A tryptophan on a loop between two helices marks one end of this site on a Pseudomonas gas vesicle protein. The helices carry a cluster of aromatic side chains, and several arginines lie beyond them.

Target sequence: MQDHFLEGLISLVHNSPITFDITLTTPGGVIRGTLISTKEYFDRFAESFASAWPGEGGDVLRKSFNQWGDQRSVEGGFDAFVHLKNAHYLDGTGMFPVGPGVLWRGRVAEVSGYTLGQG

Starting minibinder, 72 residues: SSLSDEELAEQFIDQVLSLIEQGASDKEIVQAVVDFPMENEDFFDVLQKMLEEIMEKIRKKMEEVKEAAAAQ

A model of the two together, with the target as the first chain:
Amino acid sequence: MQDHFLEGLISLVHNSPITFDITLTTPGGVIRGTLISTKEYFDRFAESFASAWPGEGGDVLRKSFNQWGDQRSVEGGFDAFVHLKNAHYLDGTGMFPVGPGVLWRGRVAEVSGYTLGQG
Amino acid sequence: SSLSDEELAEQFIDQVLSLIEQGASDKEIVQAVVDFPMENEDFFDVLQKMLEEIMEKIRKKMEEVKEAAAAQ
């Protein structure tokens, strides 16, 4: 499913410092978080991954993922993915993780619905 | 898709652990770690979700190989 308005929101956070809360319905469940740019996702991912890497080369890993995010951010046309920070899955018993939210990335085409704000 | 998040994680872990067991250089291991999700962009989310588990398995293998080398 393509949703031109959601793609427009993705473009907005890509092209500006603006972010906002969103809840998405996806095949993996209902997820709520802050919509962020591709660049911000990969910068945060790179730091988390590099910091957790148990061997040598963490700095190379960080740089490689930062560069990937930068490259994907300047490629023309369209990002096929939607990115969230501080994300929580919601179900009938509550939300998880209970503590700080996580980074989340999913395909725009697989989002079946969304609500702006926290729900 | 025919591959679940767990199956993708298993493929990644198996590839990385195999390189470590073979005595691949740090550069070779790092390159494989970078290439896998760049060839399968759905995997970035899997890596993030399972980061602690994946890193613990990698850490354990590195220690095993290091200990085996020290015992020679």

The structures and outcomes described here are all computational predictions, not experimental measurements.

The binder uses its second and third helices to cover the target's Trp53, Phe45, Phe49, Phe65 and Trp68, while two of its acidic residues meet the arginines. Each round makes replacements in the current lead, the best binder so far, and they carry forward only if the result ranks better.

## Round 1

D26K, L47I and K49W together are disfavored by the calculation. The new tryptophan reaches the target's Tyr89, Phe96, Pro97 and Val102, and Ile47 keeps the leucine's partners. However, Lys26 only grazes target Glu56 despite their opposite charges, and binder Pro37 leaves target Phe65. Extra contact in one place does not guarantee a better interface.

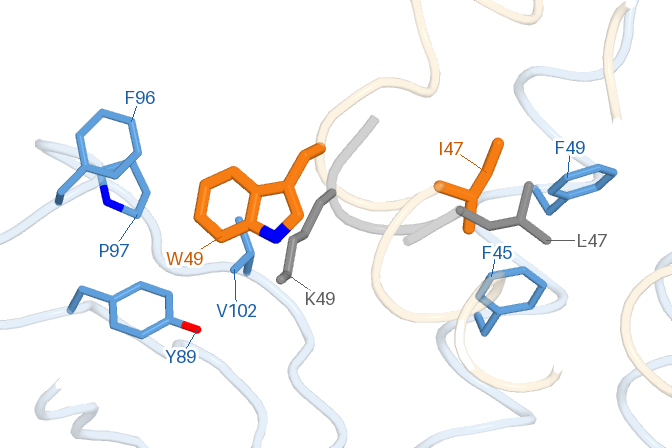
K49W and L47I near target Phe45, Phe49, Tyr89 and Phe96, with old side chains gray, new ones orange and target residues blue. Throughout, dashed lines are the polar contacts of just the one model drawn; the text counts only contacts that most of the models share.

## Round 2

I29V with D42P is predicted to be very damaging. Val29 still lies against target Trp53, but Pro42 gives up the salt bridge to target Arg107, and two hydrogen bonds to target Arg105 disappear. Proline has neither a charge nor a backbone NH, so it may unsettle this polar patch.

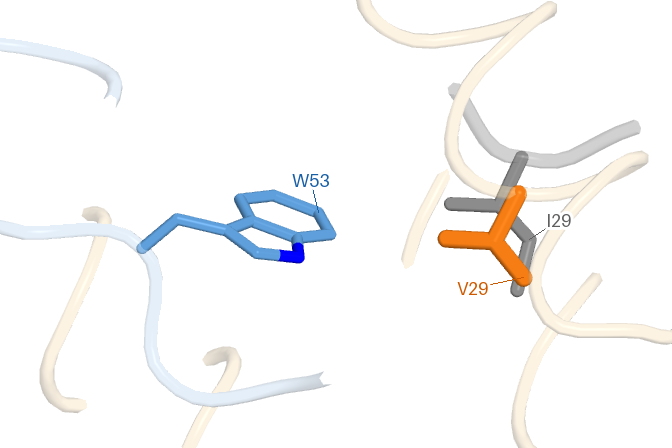
I29V beside target Trp53.

## Round 3

V33A, M38K and F44L are predicted to be tolerated, ranking about level with the current lead, which stays. Ala33 loses the target's Phe49 and Leu61, and both Lys38 and Leu44 lose its Phe65. Leu44 retains the other partners of the old ring, suggesting that this position need not be aromatic.

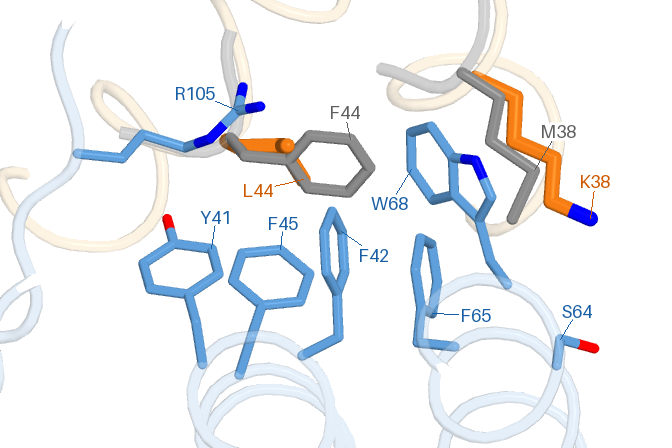
F44L and M38K among target Phe42, Phe45, Phe65 and Trp68.

## Round 4

The combination of F44L, D45N and Q48E ranks worse. Asn45 preserves the hydrogen bond to the backbone of target Arg105, but Leu44 loses target Phe65, and Glu48 trades target Phe45 for Val102. A carboxylate may be poorly suited to those nonpolar surroundings, though its effect is not isolated.

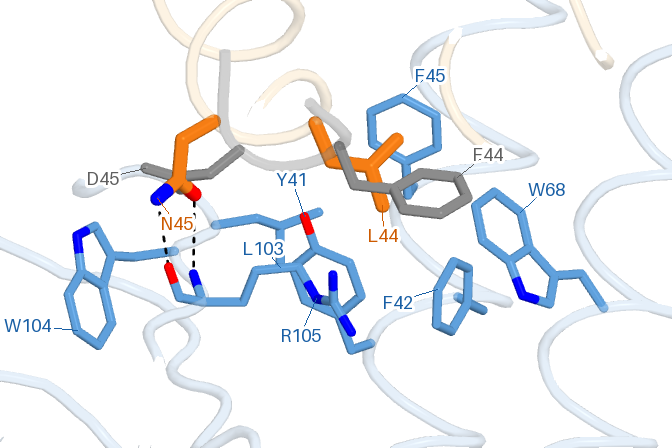
F44L and D45N near target Phe45, Trp68 and Arg105.

## Round 5

I29V and M55S are strongly disfavored. In helix 3, binder Met55 spans the target's Phe49, Ala52 and Trp53, whereas serine reaches only Ala52, hydrogen bonding to its backbone. Binder Met62 also loses Trp53, although Val29 keeps it. The new bond probably cannot repay the lost hydrophobic cover.

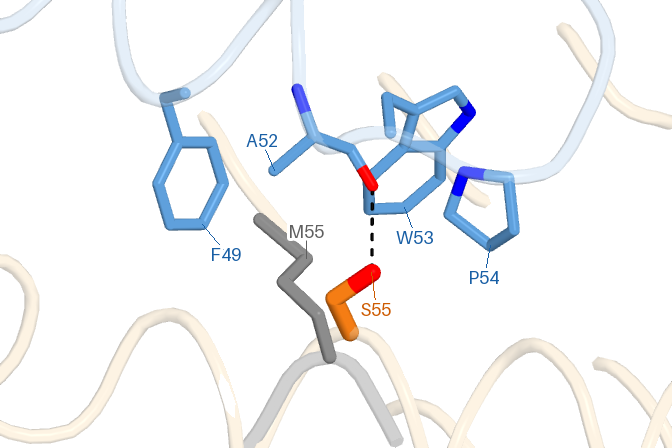
M55S beside target Phe49, Ala52 and Trp53.

## Round 6

I58V plus R59L is predicted to be harmful. Both helix 3 positions keep their partners on the target loop, Trp53 and Pro54 for the first and Pro54 for the second. Farther away, binder Glu41 loses its backbone hydrogen bond to target Arg105, but the local contacts do not explain the result.

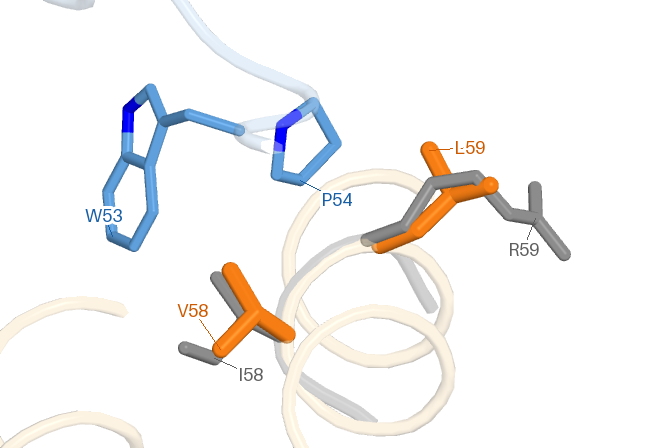
I58V and R59L against target Trp53 and Pro54.

## Round 7

With M38L, F44L and L51A, the design ranks far worse. Binder Leu51 rests on the target's Ser48, Phe49 and Ala52, none of which alanine steadily reaches. Both new leucines miss target Phe65, and two hydrogen bonds to target Arg105 vanish. Trimming several side chains at once may leave the center underfilled.

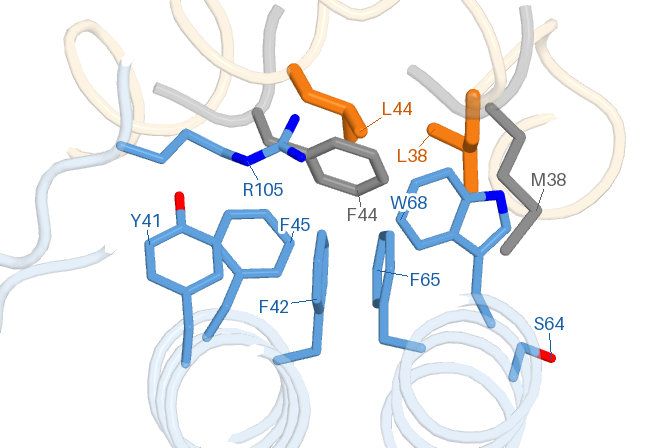
F44L and M38L near target Phe42, Phe65 and Trp68.

## Round 8

The calculation strongly disfavors V33M, V34L and I58V. In helix 2, Met33 loses target Trp53, while Leu34 gains target Phe65 and binder Pro37 loses it. Val58 keeps the isoleucine's partners. The two larger side chains may shift how helix 2 sits on the target.

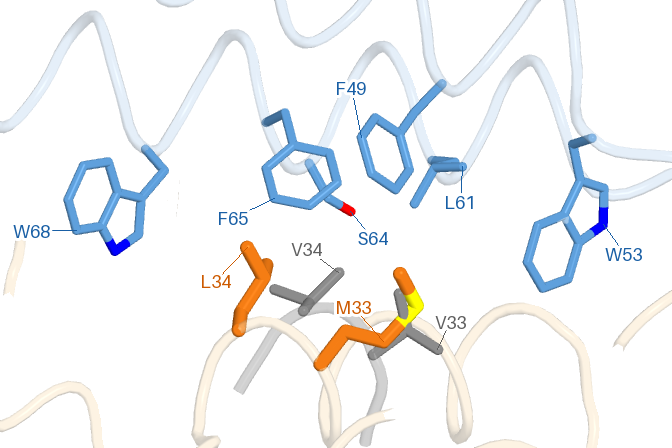
V33M and V34L near target Trp53, Leu61 and Phe65.

## Round 9

P37L, E41A and D42S are predicted to be severely harmful. The binder cannot be placed reliably, so its new contacts are unknown. In the current lead, Glu41 pairs with the target's Arg72 and Arg105, and Asp42 with its Arg107, making the removal of both charges a plausible cause.

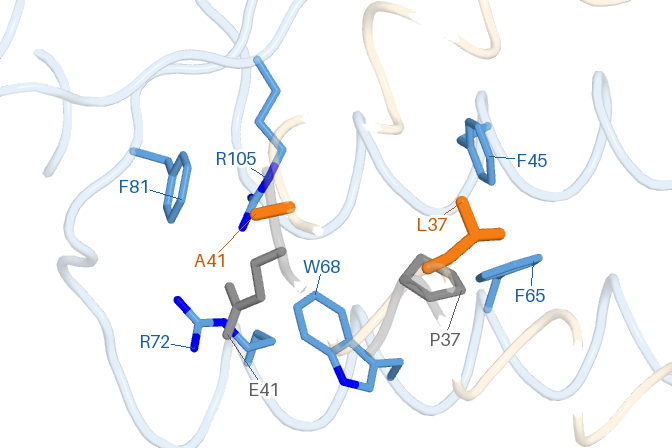
E41A and P37L with target Phe65, Trp68, Arg72 and Arg105.

## Round 10

F44G paired with Q48L ranks far worse, and the calculation yields no trustworthy arrangement of the complex. Binder Phe44 normally sits among the target's Phe42, Phe45, Phe65 and Trp68. Glycine would vacate that space and tends to destabilize helices, although Leu48 could also contribute.

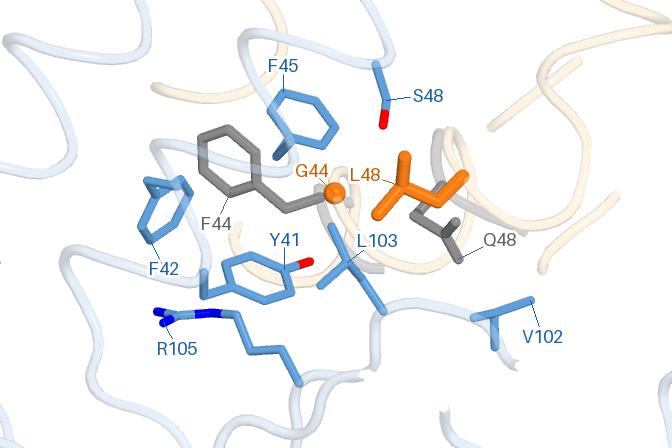
Q48L and F44G with target Phe42, Phe45 and Leu103.

## Round 11

P37F, D45N and Q48M are predicted to be advantageous, and all three enter the current lead. Where binder Pro37 meets only target Phe65, phenylalanine also reaches Phe45, Phe49 and Trp68. Asn45 keeps the hydrogen bond to the backbone of target Arg105 and adds contact with Trp104. Met48 offers a less polar surface to the target's Phe45 and Leu103. Fuller packing of the aromatic cluster is a likely explanation, but the credit belongs to the set.

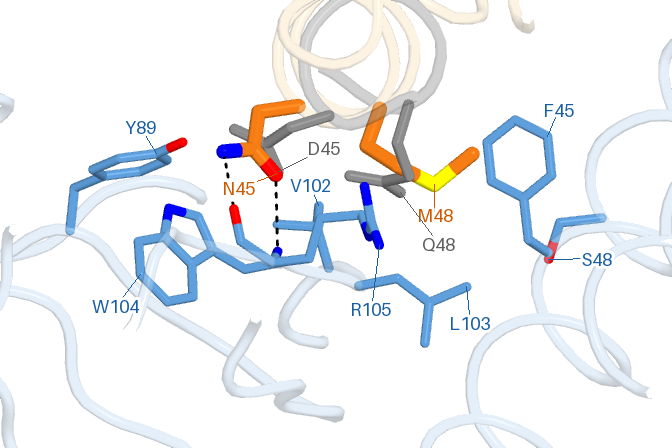
D45N and Q48M near target Phe45, Leu103, Trp104 and Arg105.

## Round 12

F44G and L47I are disfavored relative to the new lead. Ile47 stays on the target's Phe45 and Phe49, but Gly44 merely brushes its Tyr41 and Phe45. Even with binder Phe37 nearby, the aromatic cluster appears to need a side chain from position 44.

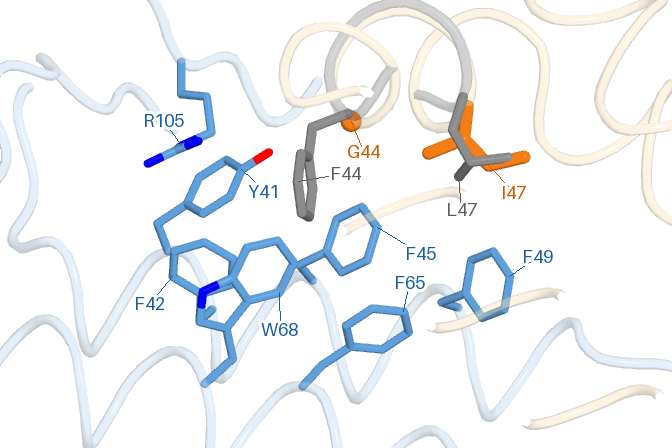
F44G and L47I among target Phe42, Phe45, Phe49 and Trp68.

## Round 13

F37N together with L47I is predicted to be damaging. Asn37 abandons the aromatic cluster and scarcely reaches target Arg105, while binder Glu41 loses both salt bridges. Ile47 retains its partners, which points tentatively to the small, polar residue at 37 as the larger problem.

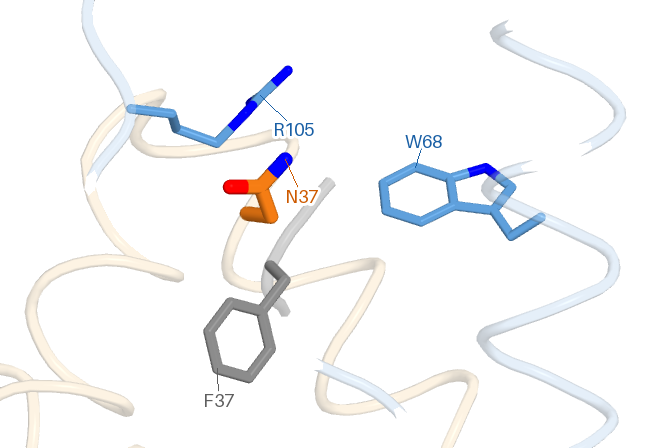
F37N near target Trp68 and Arg105, with the old binder laid onto the new pose.

## Round 14

V30N and F44G rank far worse. Binder Val30 fits against the target's Gly57, Val60 and Leu61, but asparagine keeps only Leu61, and Gly44 again makes almost no contact. An amide on this nonpolar patch probably adds to the cost of emptying position 44.

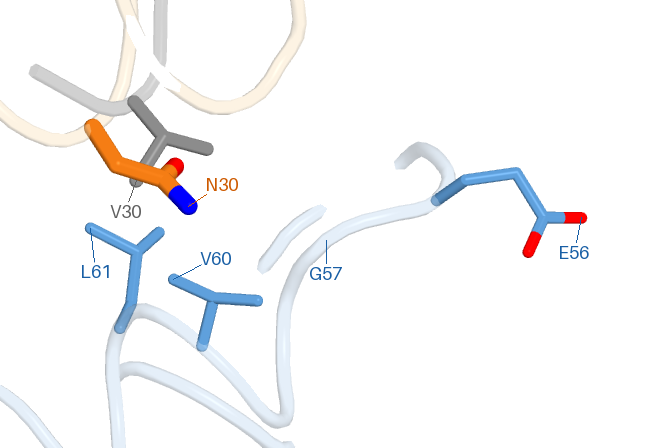
V30N beside target Gly57, Val60 and Leu61.

## Round 15

The set of F37Y, D42E and K49G is predicted to be very harmful. Tyr37 retains only target Phe45, binder Phe44 loses target Phe65 and Trp68, and Gly49 gives up target Tyr89. Glu42 maintains the salt bridge to target Arg107. The tyrosine hydroxyl may fit badly among the rings, and glycine may weaken helix 3.

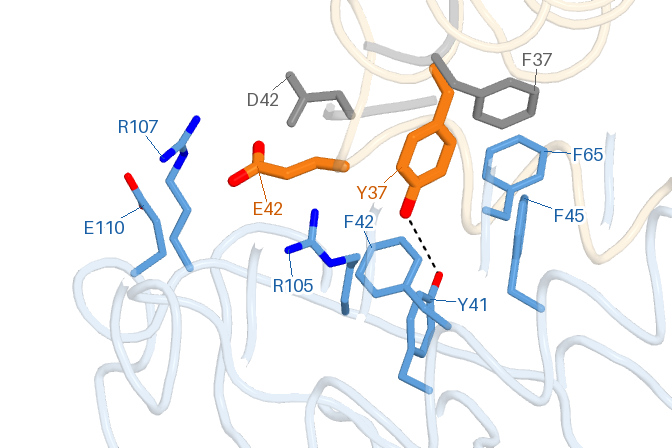
F37Y and D42E near target Phe45, Phe65 and Arg107.

## Round 16

F44L with L47Y is favored by the calculation, so both join the current lead. Leu44 holds the target's Phe42, Phe45 and Trp68 while releasing Phe65 and Arg105. Tyr47 meets the same target residues as before, Phe45 and Phe49, now with an aromatic face. A smaller residue at 44 may leave room for a ring one helical turn away, although neither replacement is tested alone.

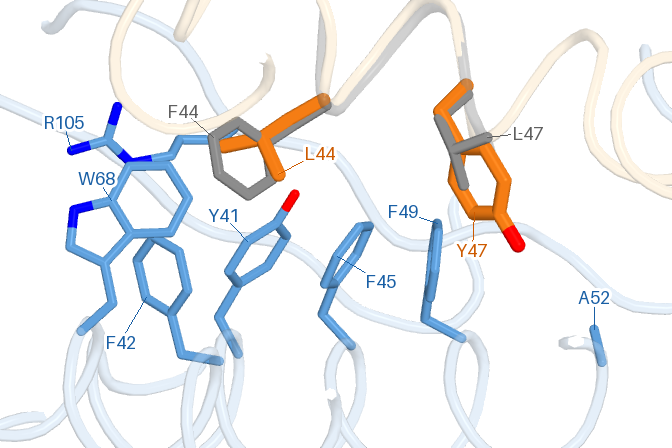
F44L and L47Y among target Phe42, Phe45, Phe49 and Trp68.

## Round 17

V33R, E41R and D42L are predicted to be highly damaging. No dependable model of the complex emerges, so only the old contacts offer clues. Arg33 brings charge to a position facing the target's Phe49, Trp53 and Leu61. The other replacements remove both acids, and Arg41 would probably repel the target's arginines.

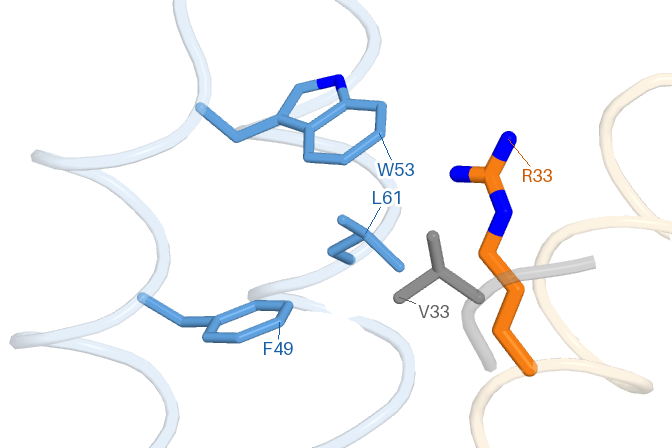
V33R with target Phe49, Trp53 and Leu61.

## Round 18

V16Y and M38W are heavily disfavored. Tyr16 reaches from helix 1 onto target Trp53, but the binder's Ile58 and Met62 lose that ring. Likewise, Trp38 stays on target Trp68 while binder Leu44 loses it. The bulky newcomers seem to displace existing packing.

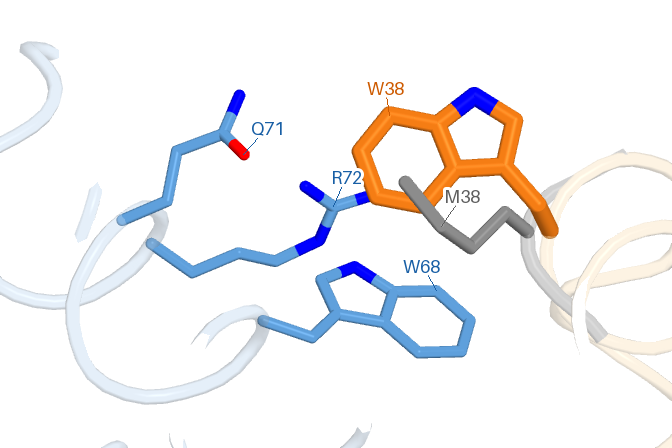
M38W beside target Trp68, Gln71 and Arg72.

## Round 19

E41D and R59N rank worse. Asn59 still touches target Pro54, whereas Asp41 loses the salt bridges to the target's Arg72 and Arg105 and only skims its Trp68. Aspartate keeps the charge but is one carbon shorter, suggesting that reach matters here.

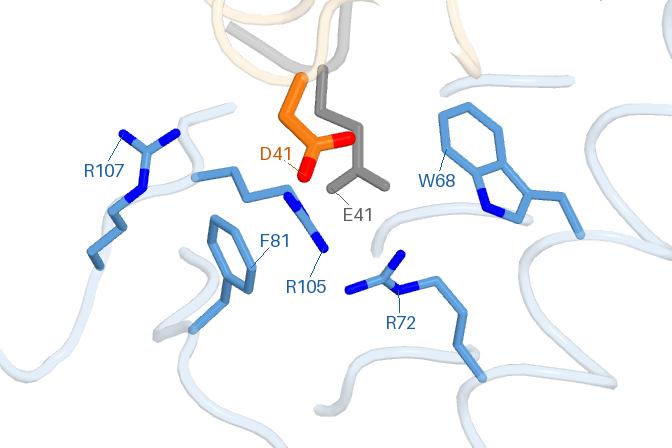
E41D near target Trp68, Arg72 and Arg105.

The best design overall is the lead from round 16. It carries P37F, F44L, D45N, L47Y and Q48M, ranks better than the start, and has a confidently predicted interface.

Final sequence: SSLSDEELAEQFIDQVLSLIEQGASDKEIVQAVVDFFMENEDFLNVYMKMLEEIMEKIRKKMEEVKEAAAAQ

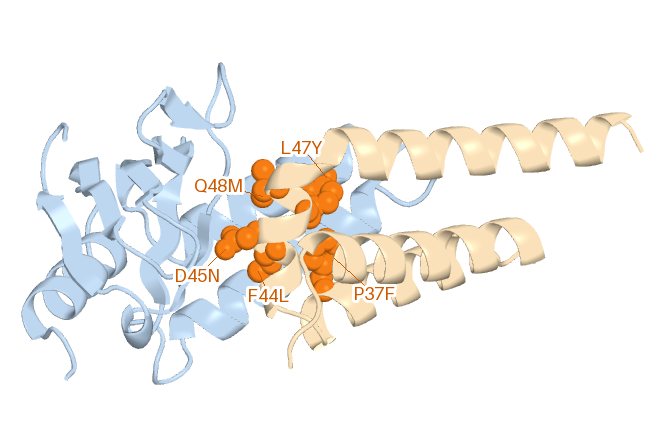
The final complex, with the target pale blue, the binder pale orange and side chains that differ from the start as orange spheres.

## What this target wants

The predictions favor a binder that fills the target's aromatic cluster with well-fitted, largely nonpolar side chains. The best combination has phenylalanine at binder position 37, leucine at 44, tyrosine at 47 and methionines at 38 and 48. Around target Trp53, the predictions favor retaining the binder's Ile29, Val33, Met55, Ile58 and Met62, with compact valines at 30 and 34 along the adjoining target helix.

At the polar end, the preferred design pairs binder Glu41 and Asp42 with the target's arginines, while binder Asn45 hydrogen bonds to the backbone of target Arg105.

Designs rank worse when they lose those acids, shorten Glu41, put glycine at 44, introduce polar groups at 30, 33, 37 or 55, or add bulk at 16, 33, 34 or 38. Because every round combines replacements, these are inferred preferences, and each side chain is best judged by what it does to its neighbors' contacts as well as its own.